# A nanobody against a DjlA N-terminal domain protein

The starting design was a nanobody modelled against a mostly helical patch of its target, a co-chaperone DjlA N-terminal domain-containing protein from Bacteroidales. All structures and binding changes were computed, and none was checked by experiment.

Target sequence: MIQFTTYEKYAIVSVLTQIMNADGIVDPKEEEFMDNFFAEQDIKIADLENCRSMDELISQQIVMQMSVEKLKYVHSLFLSMAEVDGYLHPKEQAIINRLIKMAKMTKGISPYYSL

Starting design: QWQLVESGGGLVQAGGSLRLSCTASGFTDGIVATGWYRQTAGNEREWVAFIFKEGNIAYADSVEGRFTISRDNAKNTVYLQMNSLKPEDTAVYYCAAYYFDEESGTFTYYWGQGTPVTVSS

Folding the sequences together gives this model.
Amino acid sequence: MIQFTTYEKYAIVSVLTQIMNADGIVDPKEEEFMDNFFAEQDIKIADLENCRSMDELISQQIVMQMSVEKLKYVHSLFLSMAEVDGYLHPKEQAIINRLIKMAKMTKGISPYYSL
Amino acid sequence: QWQLVESGGGLVQAGGSLRLSCTASGFTDGIVATGWYRQTAGNEREWVAFIFKEGNIAYADSVEGRFTISRDNAKNTVYLQMNSLKPEDTAVYYCAAYYFDEESGTFTYYWGQGTPVTVSS
Repeated sequence: MIQFTTYEKYAIVSVLTQIMNADGIVDPKEEEFMDNFFAEQDIKIADLENCRSMDELISQQIVMQMSVEKLKYVHSLFLSMAEVDGYLHPKEQAIINRLIKMAKMTKGISPYYSL
Repeated sequence: QWQLVESGGGLVQAGGSLRLSCTASGFTDGIVATGWYRQTAGNEREWVAFIFKEGNIAYADSVEGRFTISRDNAKNTVYLQMNSLKPEDTAVYYCAAYYFDEESGTFTYYWGQGTPVTVSS
């Protein structure tokens, strides 16, 4: 079972929120997805304001710096949230793809290889 | 008392190099990342580079390949080696530490006083 630190959990939530808000339209299914993730990770209501206040640049960098095992999990998580209504919106896809590409570059992984 | 003190700024010709230093005094256990921002007159501070607690490094696109960030943990000091300087690198450079307080769950930037860098053409 993958273990995230507190600030890693906050960064994941911050990045999910950035993806969800990319085109200014938030689907109720995306909100339900987020709620399930909060329950799974034991993220309390008191933590949500801290997640919202987290610097977007820093949240993205924390995600990109995660181990390959953690990056595989979060990549799948981001895609699952973005596809929850059956359609991967172009702006959401662009954010996810950029983050994963940058994470690969940080680790010296070819852009042609999977995580 | 948490303090960040920068040094190493100055005047340099285009194509030249400078090395900035940032020394932290006080507690450091909650630092997530330490690095550099820069600011020109009338503009917001622009991120330059960070070195994370775990040792990972990130650069802004505009400086990658020219600037190198490093850390000496024994001296609680972070360095920014700036090579191939351009007039557009002229700015006040601020050391920044991004701190996470696990007890309260809050994030805070701590800032140095700034060190001016001028790159003449």

Numbering runs sequentially along each chain, without an antibody scheme. Residues are the binder's unless assigned to the target.

Framework Trp47 and the CDR2 residues Phe50, Phe52 and Ala58 lay along the target helix spanning Leu57 to Gln65. Glu54 and Asn56 hydrogen-bonded to target Tyr7 and Gln65, respectively. In CDR3, Tyr98 and Tyr109 held the target's loop residue Asp55, while Phe100 and Phe107 together covered target Tyr7, Tyr10 and Met54. The backbones of Ser104 and Gly105 bonded to target Asn50.

## The CDR2 edge and neighbouring loops

Step 1 changed asparagine 56 to tyrosine, which in silico left affinity about the same. The ring still leaned on target Gln65 but lost the amide's hydrogen bond, while Phe100 gained contact with target Asn50. The starting sequence remained the working design.

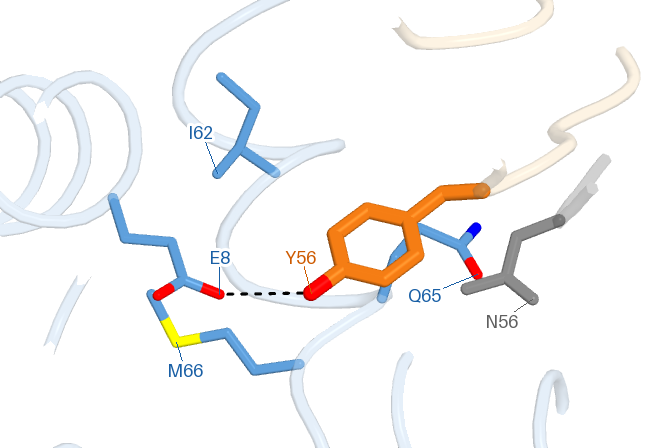
Asparagine 56 to tyrosine near target Ile62 and Gln65, with the old side chain gray, the new one orange and target residues blue. Only one of the repeated predictions is pictured each time, with dashes for its possible hydrogen bonds; some don't hold up in repeat predictions, and the text doesn't count them.

Step 2 combined glutamate 54 to tyrosine, alanine 58 to tyrosine and tyrosine 98 to methionine. The prediction was much weaker binding, and the variant, which had no reliable placement, was dropped. Methionine lacks the hydroxyl that Tyr98 offered the backbone of target Asp55, one possible cause.

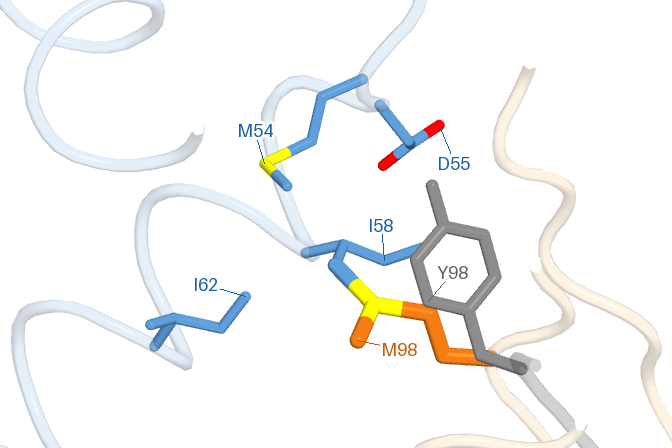
Tyrosine 98 to methionine, with target Met54, Asp55 and Ile58.

In step 3, a variant with valine 32 to isoleucine, tyrosine 99 to arginine and glycine 105 to lysine showed better predicted binding and became the working design. In CDR1, the longer Ile32 settled against target Ile62, which valine had only grazed. Lys105 kept the backbone bond to target Asn50, and position 99 made no lasting contact either way. Fuller hydrophobic packing was a plausible explanation, though not an isolated one.

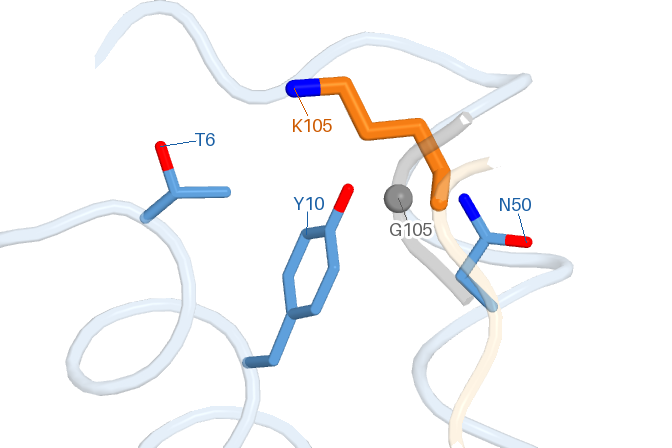
Glycine 105 to lysine, with target Thr6, Tyr10 and Asn50.

## The aromatic residues of CDR2 and CDR3

Step 4 changed tyrosine 109 to arginine. All told, this variant was predicted to bind more weakly, and it was set aside. Tyr109 had both pressed against target Asp55 and hydrogen-bonded to it. Arginine might seem a natural partner for aspartate, but no dependable pose emerged, suggesting that charge could not replace the ring's fit.

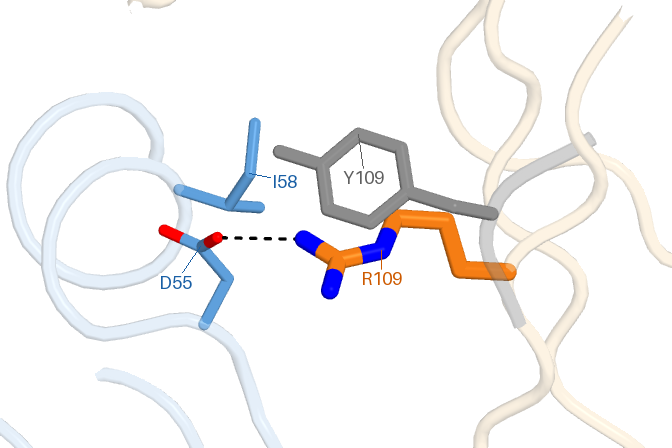
Tyrosine 109 to arginine, with target Asp55 and Ile58.

Step 5 brought isoleucine 32 to tyrosine, phenylalanine 50 to methionine and phenylalanine 52 to asparagine. In silico, affinity fell sharply, and none was kept. The old side chains had covered target Ile58, Gln61, Ile62 and Gln65. The new arrangement was uncertain, perhaps because that helix had lost its flat aromatic partners.

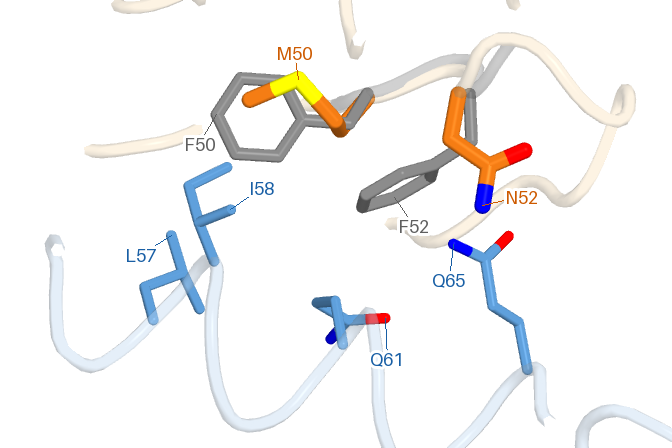
Phenylalanine 52 to asparagine and phenylalanine 50 to methionine, overlaid on the earlier pose beside target Ile58, Gln61 and Gln65.

For step 6, with glutamate 54 to valine, phenylalanine 100 to proline and serine 104 to lysine, the forecast was weaker binding. The variant could not be placed with confidence and was discarded. Proline removed the ring lying against target Thr6 and Tyr10 and may have distorted CDR3, though its share of the loss was unknown.

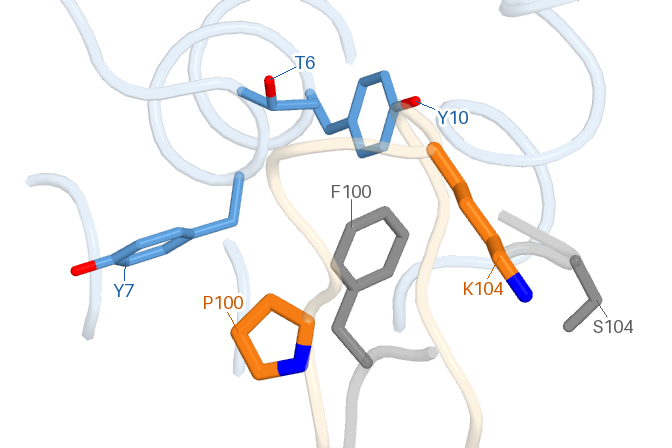
Phenylalanine 100 to proline and serine 104 to lysine, with target Thr6, Tyr7 and Tyr10.

The step 7 variant, tyrosine 98 to valine, serine 104 to tyrosine and phenylalanine 107 to isoleucine, showed far poorer predicted binding and was dropped. Its pose was unresolved. Short branched side chains probably could not reach as Tyr98 had to target Asp55, or spread as Phe107 had across target Tyr7, Tyr10 and Met54.

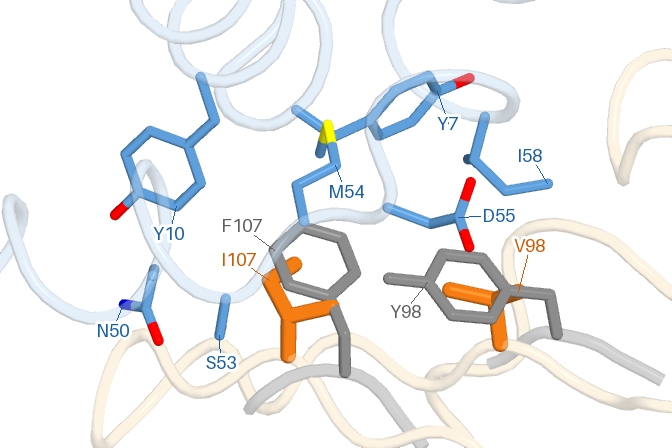
Phenylalanine 107 to isoleucine and tyrosine 98 to valine, with target Tyr10, Met54 and Asp55.

Step 8 made phenylalanine 50 to valine, phenylalanine 52 to arginine and tyrosine 98 to asparagine substitutions. Overall, the variant was expected to bind much more weakly and was not kept. Rings around target Ile58 and Gln61 gave way to smaller or more polar groups, which may explain why no clear pose remained.

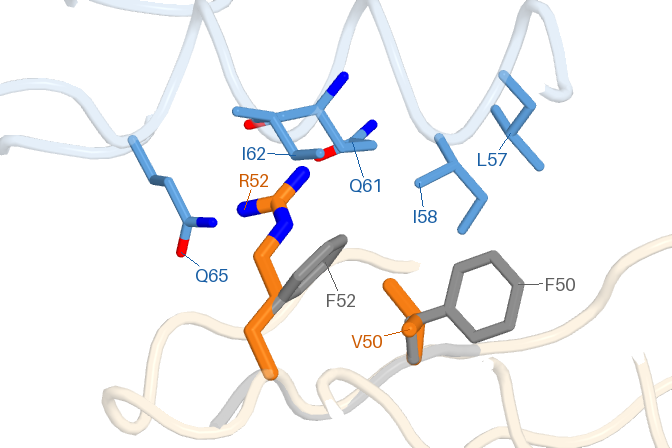
Phenylalanine 52 to arginine and phenylalanine 50 to valine, overlaid on the earlier pose beside target Ile58 and Gln61.

Step 9 tried isoleucine 32 to valine, tyrosine 98 to phenylalanine and phenylalanine 100 to serine. Computed affinity dropped steeply, and the working design stood. Phenylalanine kept a ring at 98 but could not hydrogen-bond to target Asp55, and the other substitutions trimmed nonpolar surface. With no trustworthy structure, any of these could have contributed.

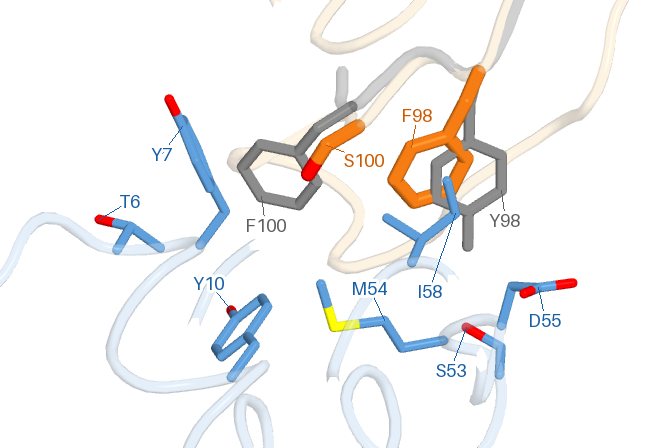
Tyrosine 98 to phenylalanine and phenylalanine 100 to serine, overlaid on the earlier pose beside target Tyr10 and Asp55.

Step 10 reverted arginine 99 to tyrosine, and the prediction was essentially unchanged binding. Neither residue steadily touched the target, so the gain in step 3 probably came from Ile32, Lys105 or both. Arg99 stayed.

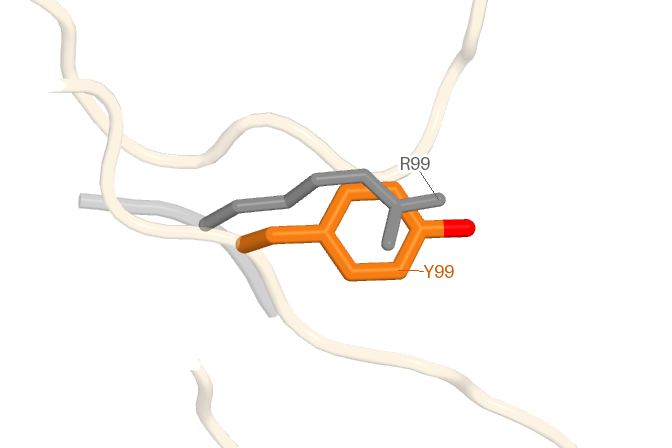
Arginine 99 to tyrosine, with no target residue near enough to draw.

In step 11, the variant with glutamate 54 to asparagine, alanine 58 to serine and tyrosine 109 to arginine showed far poorer predicted binding and was rejected. Tyr109's hold on target Asp55 was again removed, whereas Ala58 had only brushed target Gln61. Without a reliable pose, contacts could not explain why the loss exceeded that of step 4.

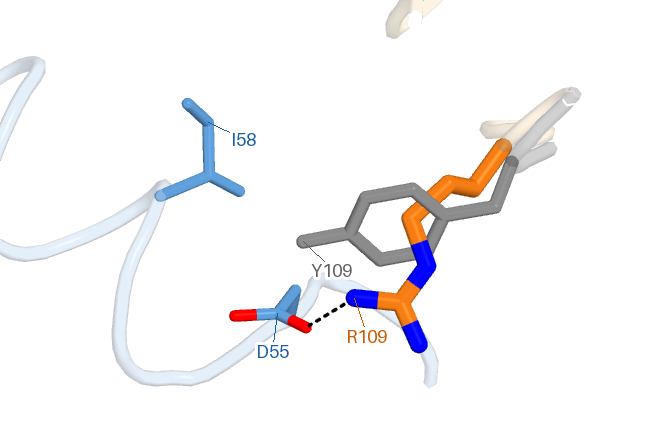
Tyrosine 109 to arginine beside target Asp55 and Ile58.

Step 12 changed isoleucine 32, tyrosine 98 and serine 104 each to leucine. All told, the variant was predicted to bind far more weakly and was abandoned. Its placement was uncertain, but leucine could not supply Tyr98's bond to target Asp55, and its different branching at 32 may have suited target Ile62 less well.

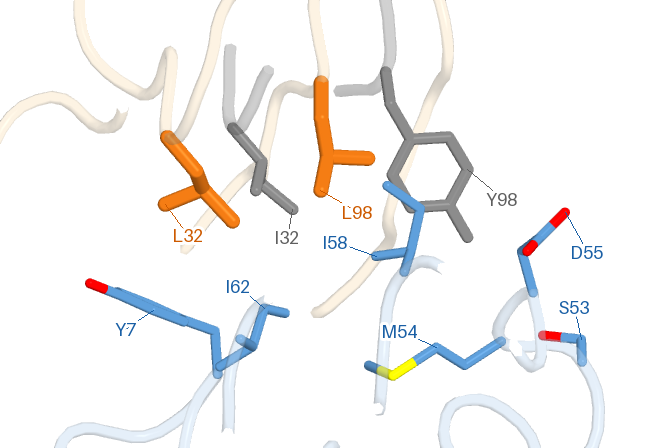
Tyrosine 98 and isoleucine 32 to leucine, with target Asp55, Ile58 and Ile62.

Step 13 combined phenylalanine 50 to lysine, lysine 105 to glutamine and phenylalanine 107 to lysine. In silico, affinity was far lower, and nothing carried forward. No convincing pose was found, plausibly because charges are costly to bury where rings had met target Ile58 and Met54.

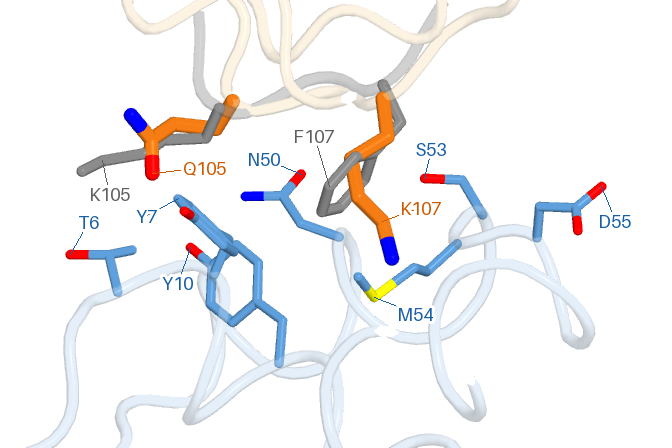
Phenylalanine 107 to lysine and lysine 105 to glutamine, overlaid on the earlier pose beside target Tyr10, Asn50 and Met54.

## The polar rim of CDR2

For step 14, asparagine 56 to histidine, the forecast was little change in binding, so Asn56 remained. Histidine touched target Gln65 without hydrogen-bonding to it. The Glu54 bond to target Tyr7 and the Phe100 contact with target Thr6 also disappeared. As in step 1, the bond at position 56 seemed dispensable.

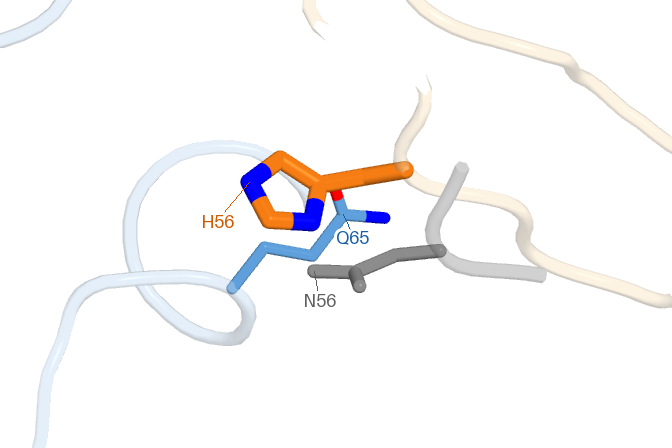
Asparagine 56 to histidine, with target Gln65.

In step 15, the glutamate 54 to asparagine variant showed better predicted binding and became the working design. Asn54 gave up the hydrogen bond to target Tyr7 and made no steady contact, while Lys105 came to rest on target Tyr10. Shedding a charge at the rim may have eased the fit. The same substitution had been in step 11, where its companions apparently masked the benefit.

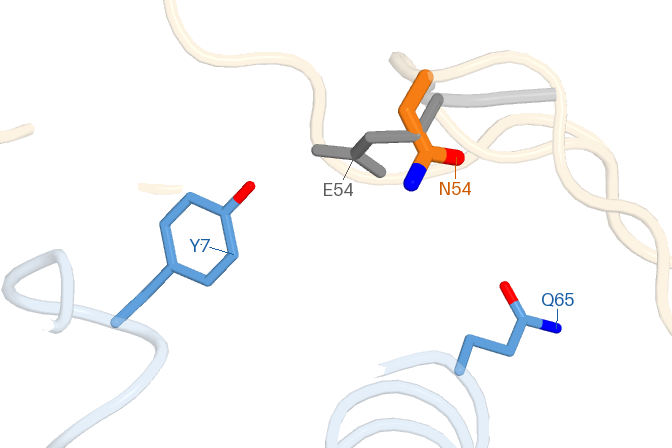
Glutamate 54 to asparagine, with target Tyr7 and Gln65.

## Around target Met54, Asp55 and Ile58

Step 16 introduced phenylalanine 52 to histidine, phenylalanine 107 to arginine and tyrosine 109 to glutamate. Taken together, they were predicted to weaken binding greatly and were discarded. No pose was dependable, but glutamate may have repelled target Asp55, and arginine probably suited the surface around target Met54 poorly.

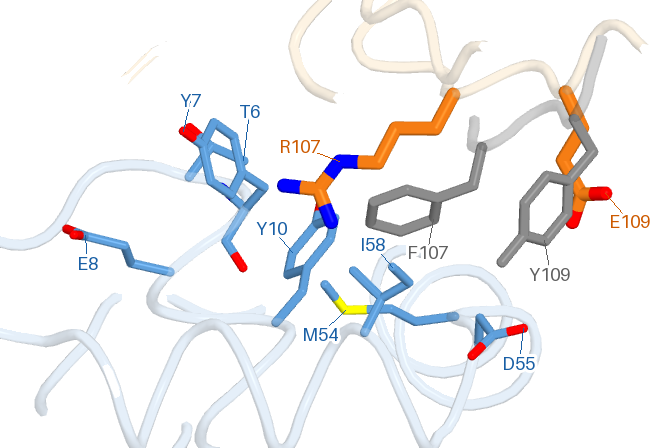
Phenylalanine 107 to arginine and tyrosine 109 to glutamate, overlaid on the earlier pose beside target Tyr10, Met54 and Asp55.

Step 17 tried alanine 58 to proline, tyrosine 98 to arginine and phenylalanine 107 to leucine. In silico, affinity fell heavily, and the working design was retained. Losing the rings facing target Met54, Asp55 and Ile58, or straining the backbone with proline, could have accounted for the unsettled pose.

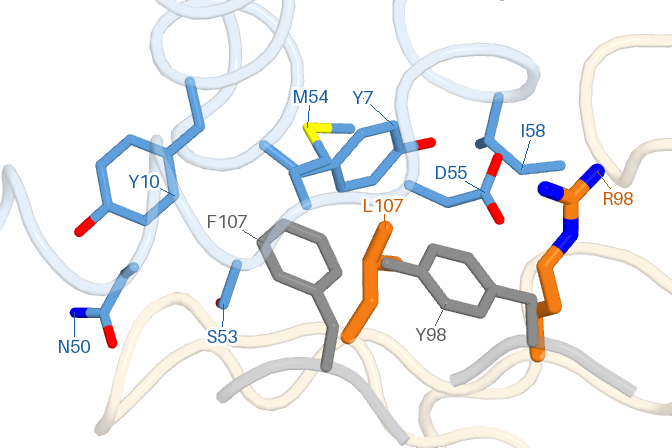
Tyrosine 98 to arginine and phenylalanine 107 to leucine, overlaid on the earlier pose beside target Met54, Asp55 and Ile58.

Step 18 combined alanine 33 to isoleucine, lysine 53 to aspartate and threonine 108 to serine. The prediction was stronger binding, and all were carried forward. None of the old residues had steadily touched the target, nor did Asp53 or Ser108. Ile33 in CDR1, however, reached target Ile58, and Phe50 gained contact with target Gln61. Filling a nonpolar gap was a likely cause, though the other substitutions could have helped.

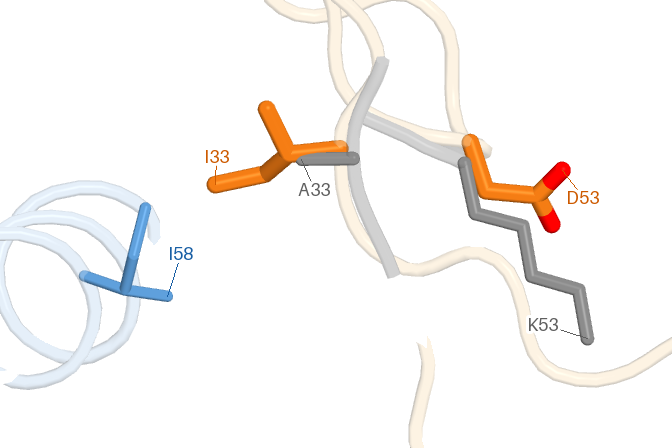
Alanine 33 to isoleucine and lysine 53 to aspartate, with target Ile58.

In step 19, the phenylalanine 50 to glutamate variant showed far poorer predicted binding and was dropped. The ring had covered target Leu57, Ile58 and Gln61, whereas glutamate merely skimmed that glutamine. Trp47 lost its packing against target Leu57, as did Tyr98 against target Asp55. New hydrogen bonds, from Asp53 to target Tyr7 and from Asn56 to the backbone of target Gln65, apparently could not repay the lost hydrophobic contact.

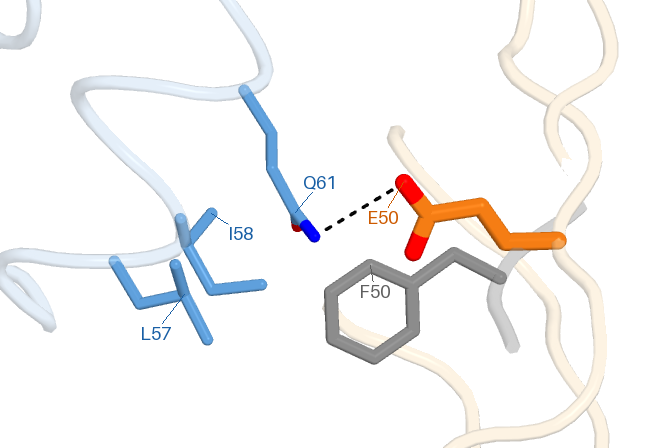
Phenylalanine 50 to glutamate, with target Leu57, Ile58 and Gln61.

## The whole interface

The best design came from step 18 and was predicted to bind far better than the start. It carried Ile32, Arg99 and Lys105 from step 3, Asn54 from step 15, and finally Ile33, Asp53 and Ser108.

Final design: QWQLVESGGGLVQAGGSLRLSCTASGFTDGIIITGWYRQTAGNEREWVAFIFDNGNIAYADSVEGRFTISRDNAKNTVYLQMNSLKPEDTAVYYCAAYRFDEESKTFSYYWGQGTPVTVSS

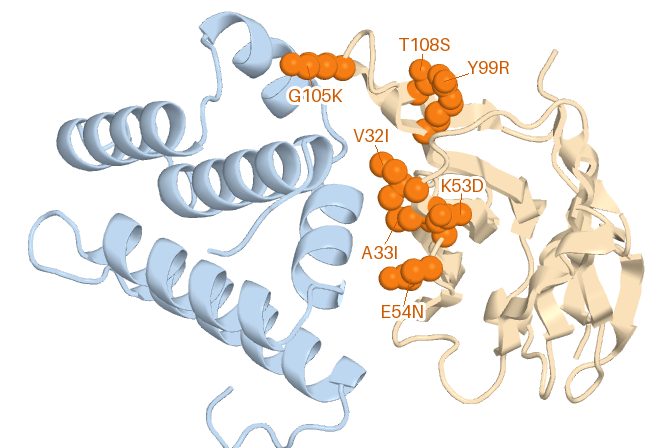
The final complex, with the target pale blue, the binder pale orange and side chains differing from the start as orange spheres.

The predictions favored an aromatic core with added nonpolar packing. Along the target helix bearing Leu57, Ile58 and Ile62, that meant Phe50, flanked by Phe52 and the untested Trp47, with isoleucines at 32 and 33. At target Asp55 they favored Tyr98 and Tyr109, each offering a ring and a hydroxyl. Phe100 and Phe107 covered target Tyr7 and Tyr10, while Lys105 lay against target Thr6 and Tyr10 and bonded through its backbone to target Asn50. Among the rings, the evidence was clearest for Phe50 and Tyr109, the only ones replaced alone.

At the rim, the predictions preferred neutral asparagine to glutamate at 54 and tolerated the alternatives tried at 56 and 99. They argued against shrinking the core rings, replacing them with charged groups, or trading their packing for peripheral hydrogen bonds.